Mutating a minibinder against a bacterial MIP18 family-like protein

The target is a bacterial MIP18 family-like domain-containing protein.

Target sequence: MSFFQSRADETPDDTRIENRAANSIRSEDKSDRSEQNGEIVHGDGATAELRSAVVEALRTVYDPEIPIDIYELGLVYGVEIDKSQNAFIKMTLTSPMCPVAGELPAEVELKIRQLDEIRSTQLEVVWDPPWSPTMMSEAAKLTLGF

Starting binder sequence: SNEFAAEKERLVDEIERLMREGGSRAEYERVKREMEELIERVRRAGRPAAARFLEFMYRRFLEFIAAQ

The predicted pose of the binder on its target:
Amino acid sequence: MSFFQSRADETPDDTRIENRAANSIRSEDKSDRSEQNGEIVHGDGATAELRSAVVEALRTVYDPEIPIDIYELGLVYGVEIDKSQNAFIKMTLTSPMCPVAGELPAEVELKIRQLDEIRSTQLEVVWDPPWSPTMMSEAAKLTLGF
Amino acid sequence: SNEFAAEKERLVDEIERLMREGGSRAEYERVKREMEELIERVRRAGRPAAARFLEFMYRRFLEFIAAQ
Repeated sequence: MSFFQSRADETPDDTRIENRAANSIRSEDKSDRSEQNGEIVHGDGATAELRSAVVEALRTVYDPEIPIDIYELGLVYGVEIDKSQNAFIKMTLTSPMCPVAGELPAEVELKIRQLDEIRSTQLEVVWDPPWSPTMMSEAAKLTLGF
Repeated sequence: SNEFAAEKERLVDEIERLMREGGSRAEYERVKREMEELIERVRRAGRPAAARFLEFMYRRFLEFIAAQ
């Protein structure tokens, strides 16, 4: 399964355990679909070129409140592309109280649907896990002054 | 470099902890005051992206408190 790429654990026997904080998304349970810094685009129809195109499309979509694109912000939990090039997108929002919450998912659907290889899109807004600042990329954190 | 980075990280982490675990009213009031002070200092330093992010985190915290 090429979608599961483990990162090096800092300390397997954990006699010094505090080294793992930077990779907290590995809270693991049954979340076999993603690594926090790894590939979010999966599925039998997800060629390397299409994966890159999906990520580029997501980088054009910005959160209305935080001036960071939604890919770097960590709002997209996954994009599954089947053999017929139907895309299923799971994403969240930075707050369920956002007054423009419907506009962002619609923009994401449109941007992915516009890719030449994508036949259809379906998007689900999920609230579990809730978004947190730890989901941001290192680049996003640097932009925001962390 | 960013003169506010450590203070931002500490306060953001504390907000996330309080939202996850709950806290006392005194803790909520202290964090509210510290966030207001930090946001003002970041605005005066001319750091609009950082200020916008902190304002978002502050509003999120206030919504959490109101829902308690």

All complexes described here are computer models, and the binding outcomes are predicted from them rather than measured.

1. Q: What does R60M, in the binder's third helix, do? A: Predicted binding is far weaker, so the starting binder remains the parent sequence. R60 rests against target W131, whereas the methionine candidate cannot be placed reliably on the target. Arginine appears important here, but there are no new contacts to show why.

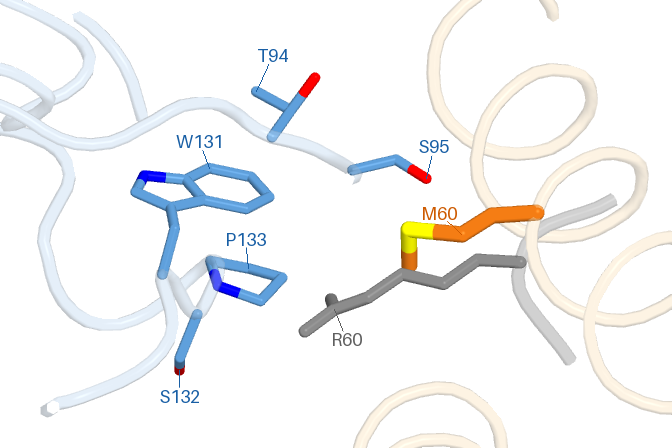
R60M near target T94, W131 and P133, with the old side chain gray, the new one orange and target residues blue. Only one of the repeated predictions is pictured each time, with dashes for its possible hydrogen bonds; a bond that most other predictions lack is treated as absent in the text.

2. Q: How does the binder fare with K8M in helix 1 and A50G in helix 3? A: The modelled interface improves greatly, and both mutations enter the parent sequence. K8 hydrogen-bonds to the backbone of target L144 and G145. M8 gives up those bonds but still lies against target G145 and F146, whose ring may prefer an uncharged neighbor. Binder position 50 only grazes target L144, before and after. This candidate alone cannot separate the two effects.

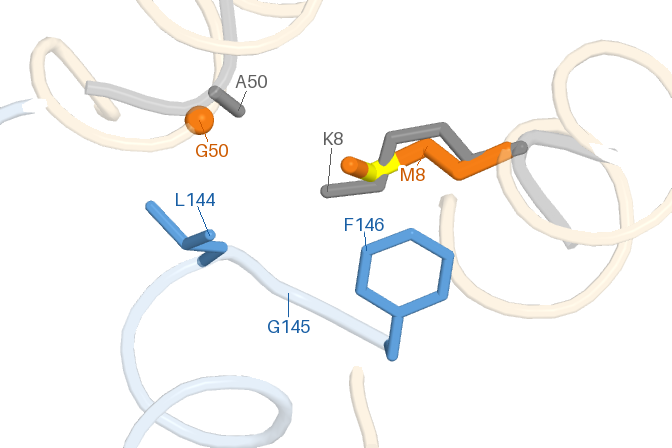
K8M and A50G beside target L144, G145 and F146.

3. Q: Does E63L in helix 3 make a difference? A: Computed binding holds steady, and the mutation is not kept. E63 only brushes target S95 and M97, and leucine finds no lasting partner, suggesting a peripheral position.

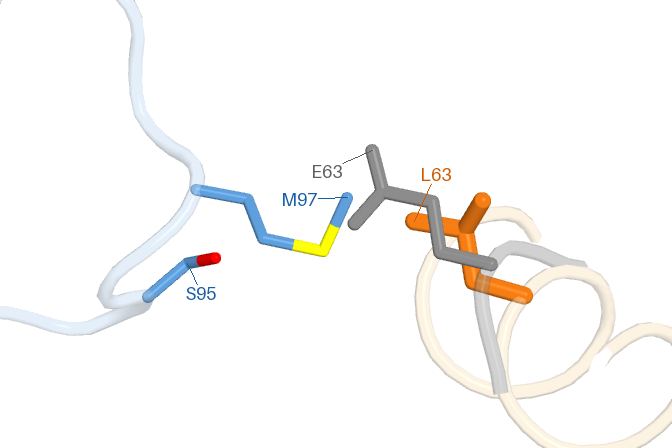
E63L with target S95 and M97.

4. Q: What follows from S1A, in the binder's opening loop? A: Predicted binding is about the same, so the parent sequence stands. Serine's faint contacts with target L142 and F146 disappear with alanine, apparently at little cost.

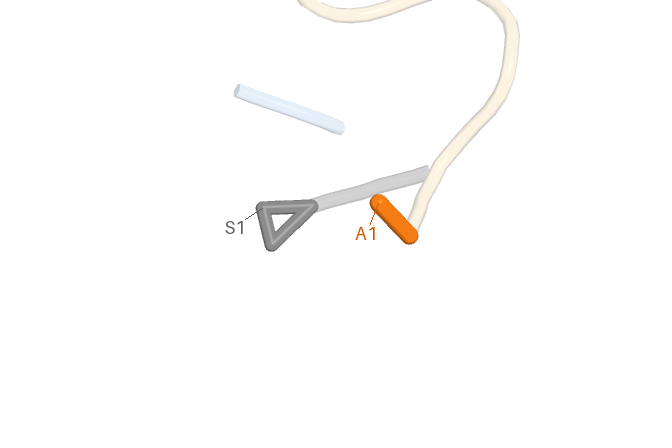
S1A, with the old binder laid onto the new pose and no target residue near enough to draw.

5. Q: And S1P, at the same position? A: Computed binding goes up, and P1 is carried forward. Where serine only skims target F146, proline settles against it. Proline's ring often pairs well with aromatic rings, which may explain a contact that alanine does not make.

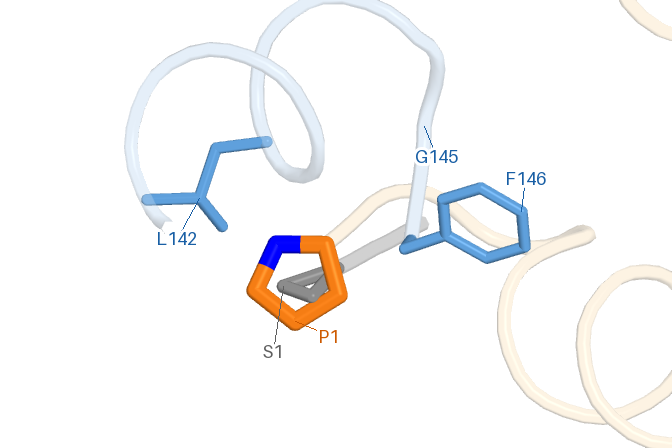
S1P near target L142, G145 and F146.

6. Q: How does V12Y in helix 1 affect the complex? A: It is expected to hurt, and V12 stays. Valine sits against target P133 and F146. Tyrosine instead meets target W131, S132 and P133, hydrogen-bonding to the W131 backbone. The binder moves, and its N2 and M8 lose target G145. The larger side chain probably makes its new bond at the expense of the overall fit.

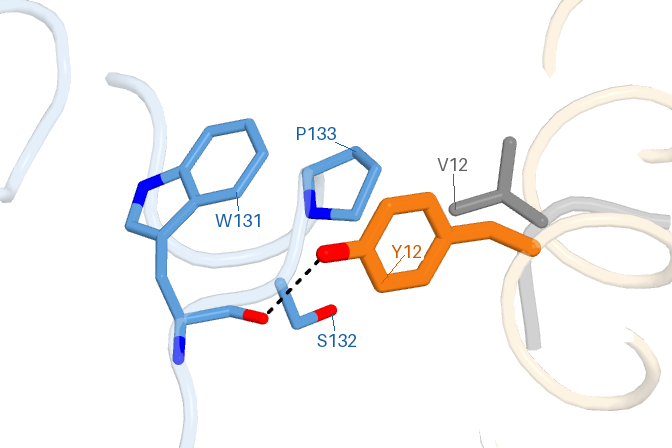
V12Y with target W131, S132 and P133, the old binder superimposed on the new pose.

7. Q: What happens with N2Y in the opening loop and F56N in helix 3? A: The modelled interface deteriorates, and neither is kept. Binder position 2 trades contact with target G145 for a backbone-to-backbone hydrogen bond with target F146. F56 covers target E65, I66, T94 and W131, while N56 offers only a hydrogen bond to the E65 backbone, and the binder shifts. Losing the ring is a plausible cause, though neither mutation is tested alone.

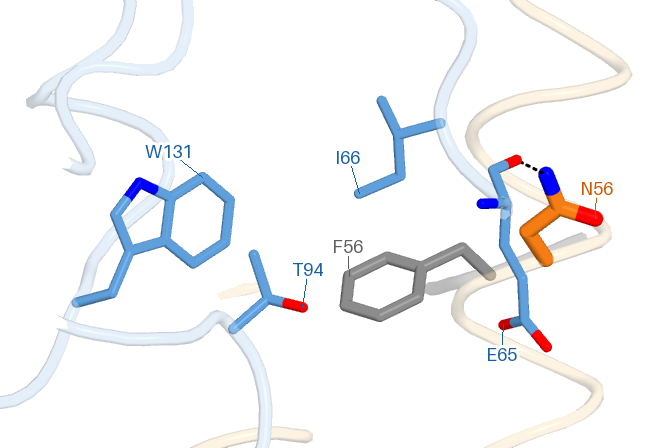
F56N among target E65, I66, T94 and W131.

8. Q: What if M8K restores the original lysine? A: Predicted binding is weaker, so methionine stays. Lysine hydrogen-bonds to the backbone of target L144 and still meets target F146, but lacks methionine's contact with target G145. This reversal suggests that K8M supplies at least part of the gain in candidate 2, leaving the role of A50G unresolved.

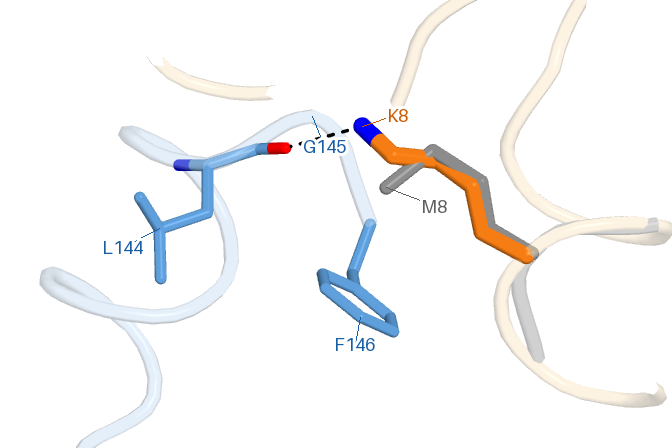
M8K beside target L144, G145 and F146, the old binder overlaid on the new pose.

9. Q: How does M8F compare with the parent sequence? A: Computed binding goes down, and the candidate is dropped. Phenylalanine keeps target F146 but loses target G145, and as the binder repositions, its P1 and V12 also leave target F146. Hydrophobicity alone seems insufficient, and methionine's slim, flexible shape may matter too.

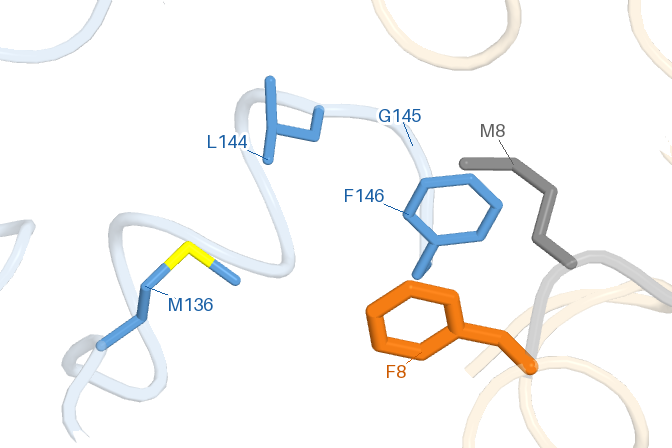
M8F with target M136, L144, G145 and F146.

10. Q: What is the effect of F56D? A: The modelled interface deteriorates sharply, so F56 remains. Its broad contact with target E65, I66, T94 and W131 shrinks to glancing contact with target E65 and P67, and the binder is displaced. Aspartate removes the ring and brings a negative charge near target E65, both likely penalties.

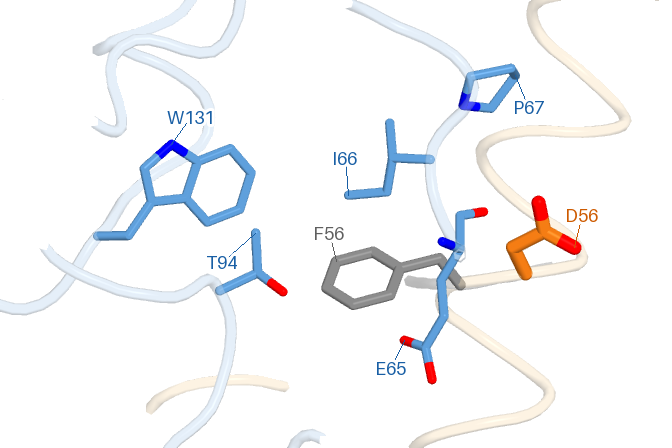
F56D near target E65, I66, P67, T94 and W131.

11. Q: What comes of pairing E16P in helix 1 with F56H? A: The pair is expected to hurt and is set aside. In an altered pose, binder position 16 moves from target P133 to target P130. H56 holds target E65 and I66 but loses target T94 and W131. Proline may strain the helix, and histidine is smaller and more polar than phenylalanine, so either could be responsible.

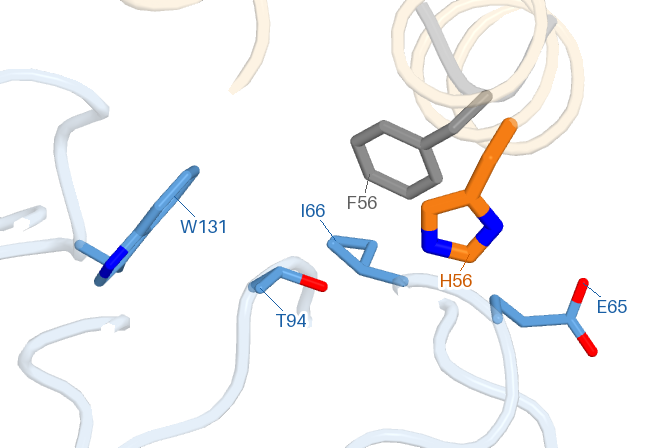
F56H with target E65, I66, T94 and W131.

12. Q: Does A49G in helix 3 change anything? A: Predicted binding weakens, and alanine is retained. A49 lightly touches target P67, T143 and L144. Glycine loses the T143 contact, while binder P1 comes off target F146. These small changes explain little, though glycine may also loosen the helix.

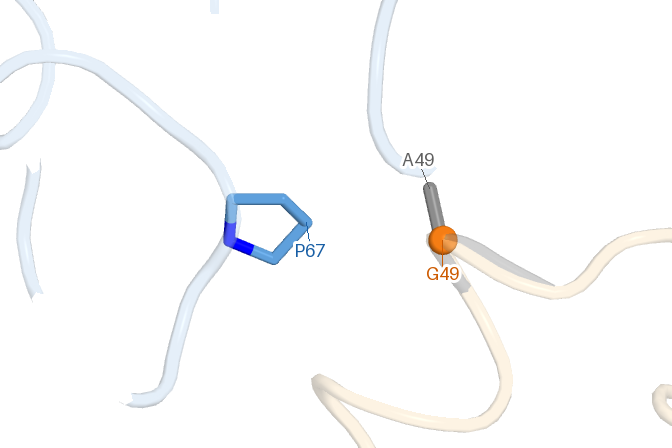
A49G near target P67, the old binder laid onto the new pose.

13. Q: What does F53I in helix 3 do? A: Computed binding falls, so the parent sequence keeps F53. Its ring nestles among target I66, P133, M136, L144 and F146. Isoleucine reaches all of these plus target W131, but the binder shifts, pulling its P1 off target F146 and its N2 and M8 off target G145. This hydrophobic patch may suit a flat ring better than a branched side chain.

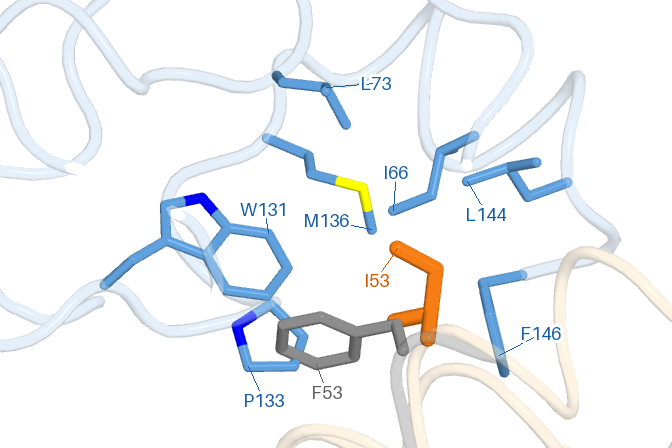
F53I among target I66, W131, P133, M136, L144 and F146, the old binder superimposed on the new pose.

14. Q: How does the complex respond to G50F? A: Predicted binding is much weaker, and G50 stays. Glycine only just meets target L144, whereas phenylalanine lies against target F146. The rearranged binder gains hydrogen bonds elsewhere, but its P1 loses target F146 and its N2 and M8 lose target G145. There is probably too little room for a ring in the parent pose.

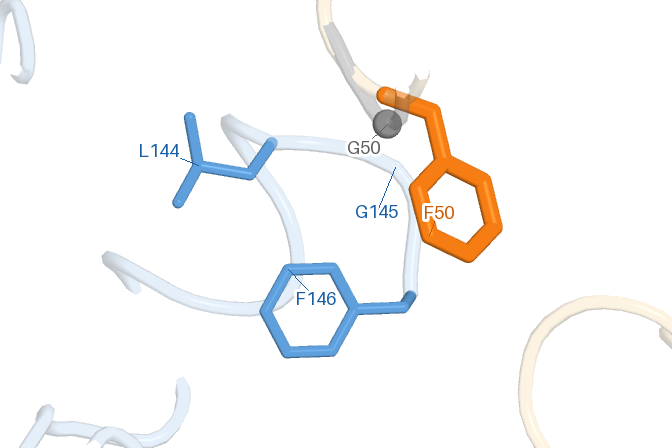
G50F beside target L144, G145 and F146, the old binder overlaid on the new pose.

15. Q: What about F53L with R59E, both in helix 3? A: Computed binding drops steeply, and both are discarded. L53 keeps most of phenylalanine's partners but loses target M136. The salt bridge from R59 to target E65 vanishes, E59 finds no stable contact, and the binder moves. Poorer hydrophobic filling and charge repulsion may both contribute, in unknown shares.

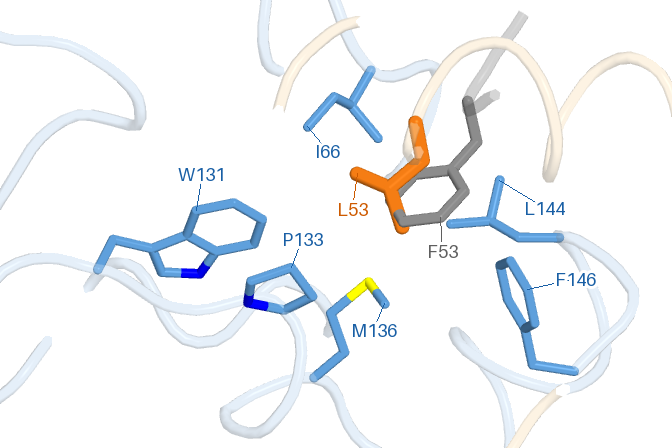
F53L among target I66, W131, P133, M136, L144 and F146.

16. Q: What does N2S do in the opening loop? A: The modelled interface improves, and S2 joins the parent sequence. N2 simply leans on target G145. Serine keeps that contact and hydrogen-bonds to the G145 backbone through both its own backbone and its side chain. These bonds seem to outweigh the loss of contact between binder P1 and target F146.

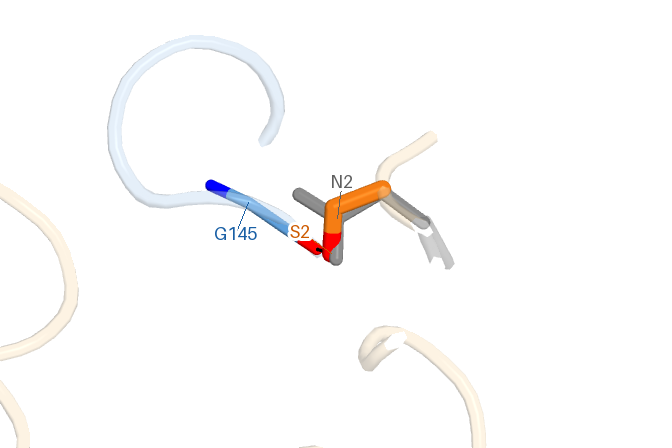
N2S next to target G145.

17. Q: How do E16N and A49D fare together? A: Predicted binding is essentially unchanged, and neither is adopted. Binder position 16 leaves target P133 to meet target P96 and hydrogen-bond to the backbone of target T94. D49 sits more firmly against target L144 than alanine does. The binder also shifts, its S2 trading contacts with target G145 for target F146, so gains and losses may cancel.

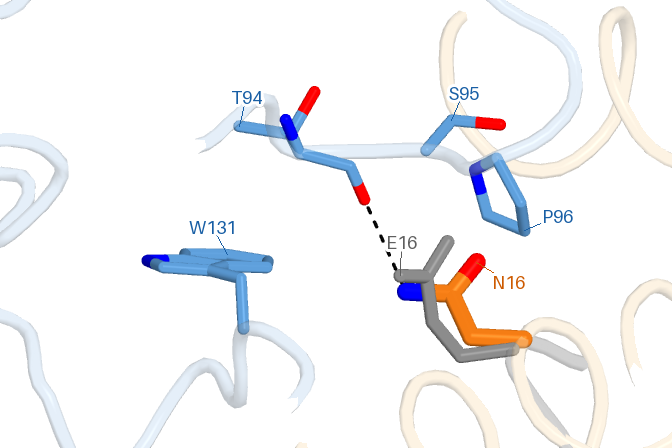
E16N near target T94, S95, P96 and W131, the old binder laid onto the new pose.

18. Q: What results from R52H in helix 3? A: It is expected to hurt, so R52 stays. Arginine lies along target P67 and hydrogen-bonds to the backbone of target P64 and E65. Histidine preserves all but the P64 bond, probably because it is too short to span both backbone sites.

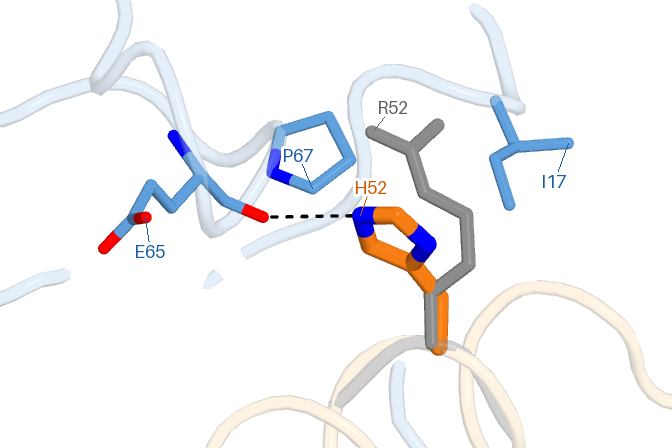
R52H with target E65 and P67.

The best design is candidate 16, which carries S1P, N2S, K8M and A50G. Its complex is modelled with confidence, and its predicted binding is far stronger than that of the starting binder.

Final binder sequence: PSEFAAEMERLVDEIERLMREGGSRAEYERVKREMEELIERVRRAGRPAGARFLEFMYRRFLEFIAAQ

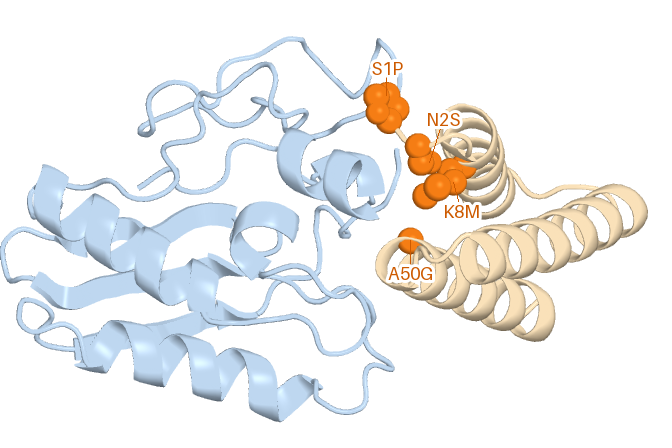
The whole final complex, with the target pale blue, the binder pale orange and side chains that differ from the start as orange spheres.

Against this target, the predictions favor two aromatic residues on binder helix 3: F53 in the hydrophobic patch of target I66, P133, M136, L144 and F146, and F56 across target E65, I66, T94 and W131. They favor arginines around this core, with R52 bonding to the backbone of target P64 and E65 and R60 to that of target W131. Binder R59 pairs with target E65, although its contribution is never isolated.

Around the target's terminal G145 and F146, the models prefer a binder with proline at position 1, a small hydrogen-bonding serine at 2, a flexible nonpolar methionine at 8 and a compact valine at 12. They disfavor aromatic bulk at binder positions 8, 12 and 50, lysine at 8, glycine at 49, histidine at 52, isoleucine at 53, methionine at 60 and an acidic side chain at 56. New contacts offer no predicted benefit in any of the candidates that shift the binder out of its pose.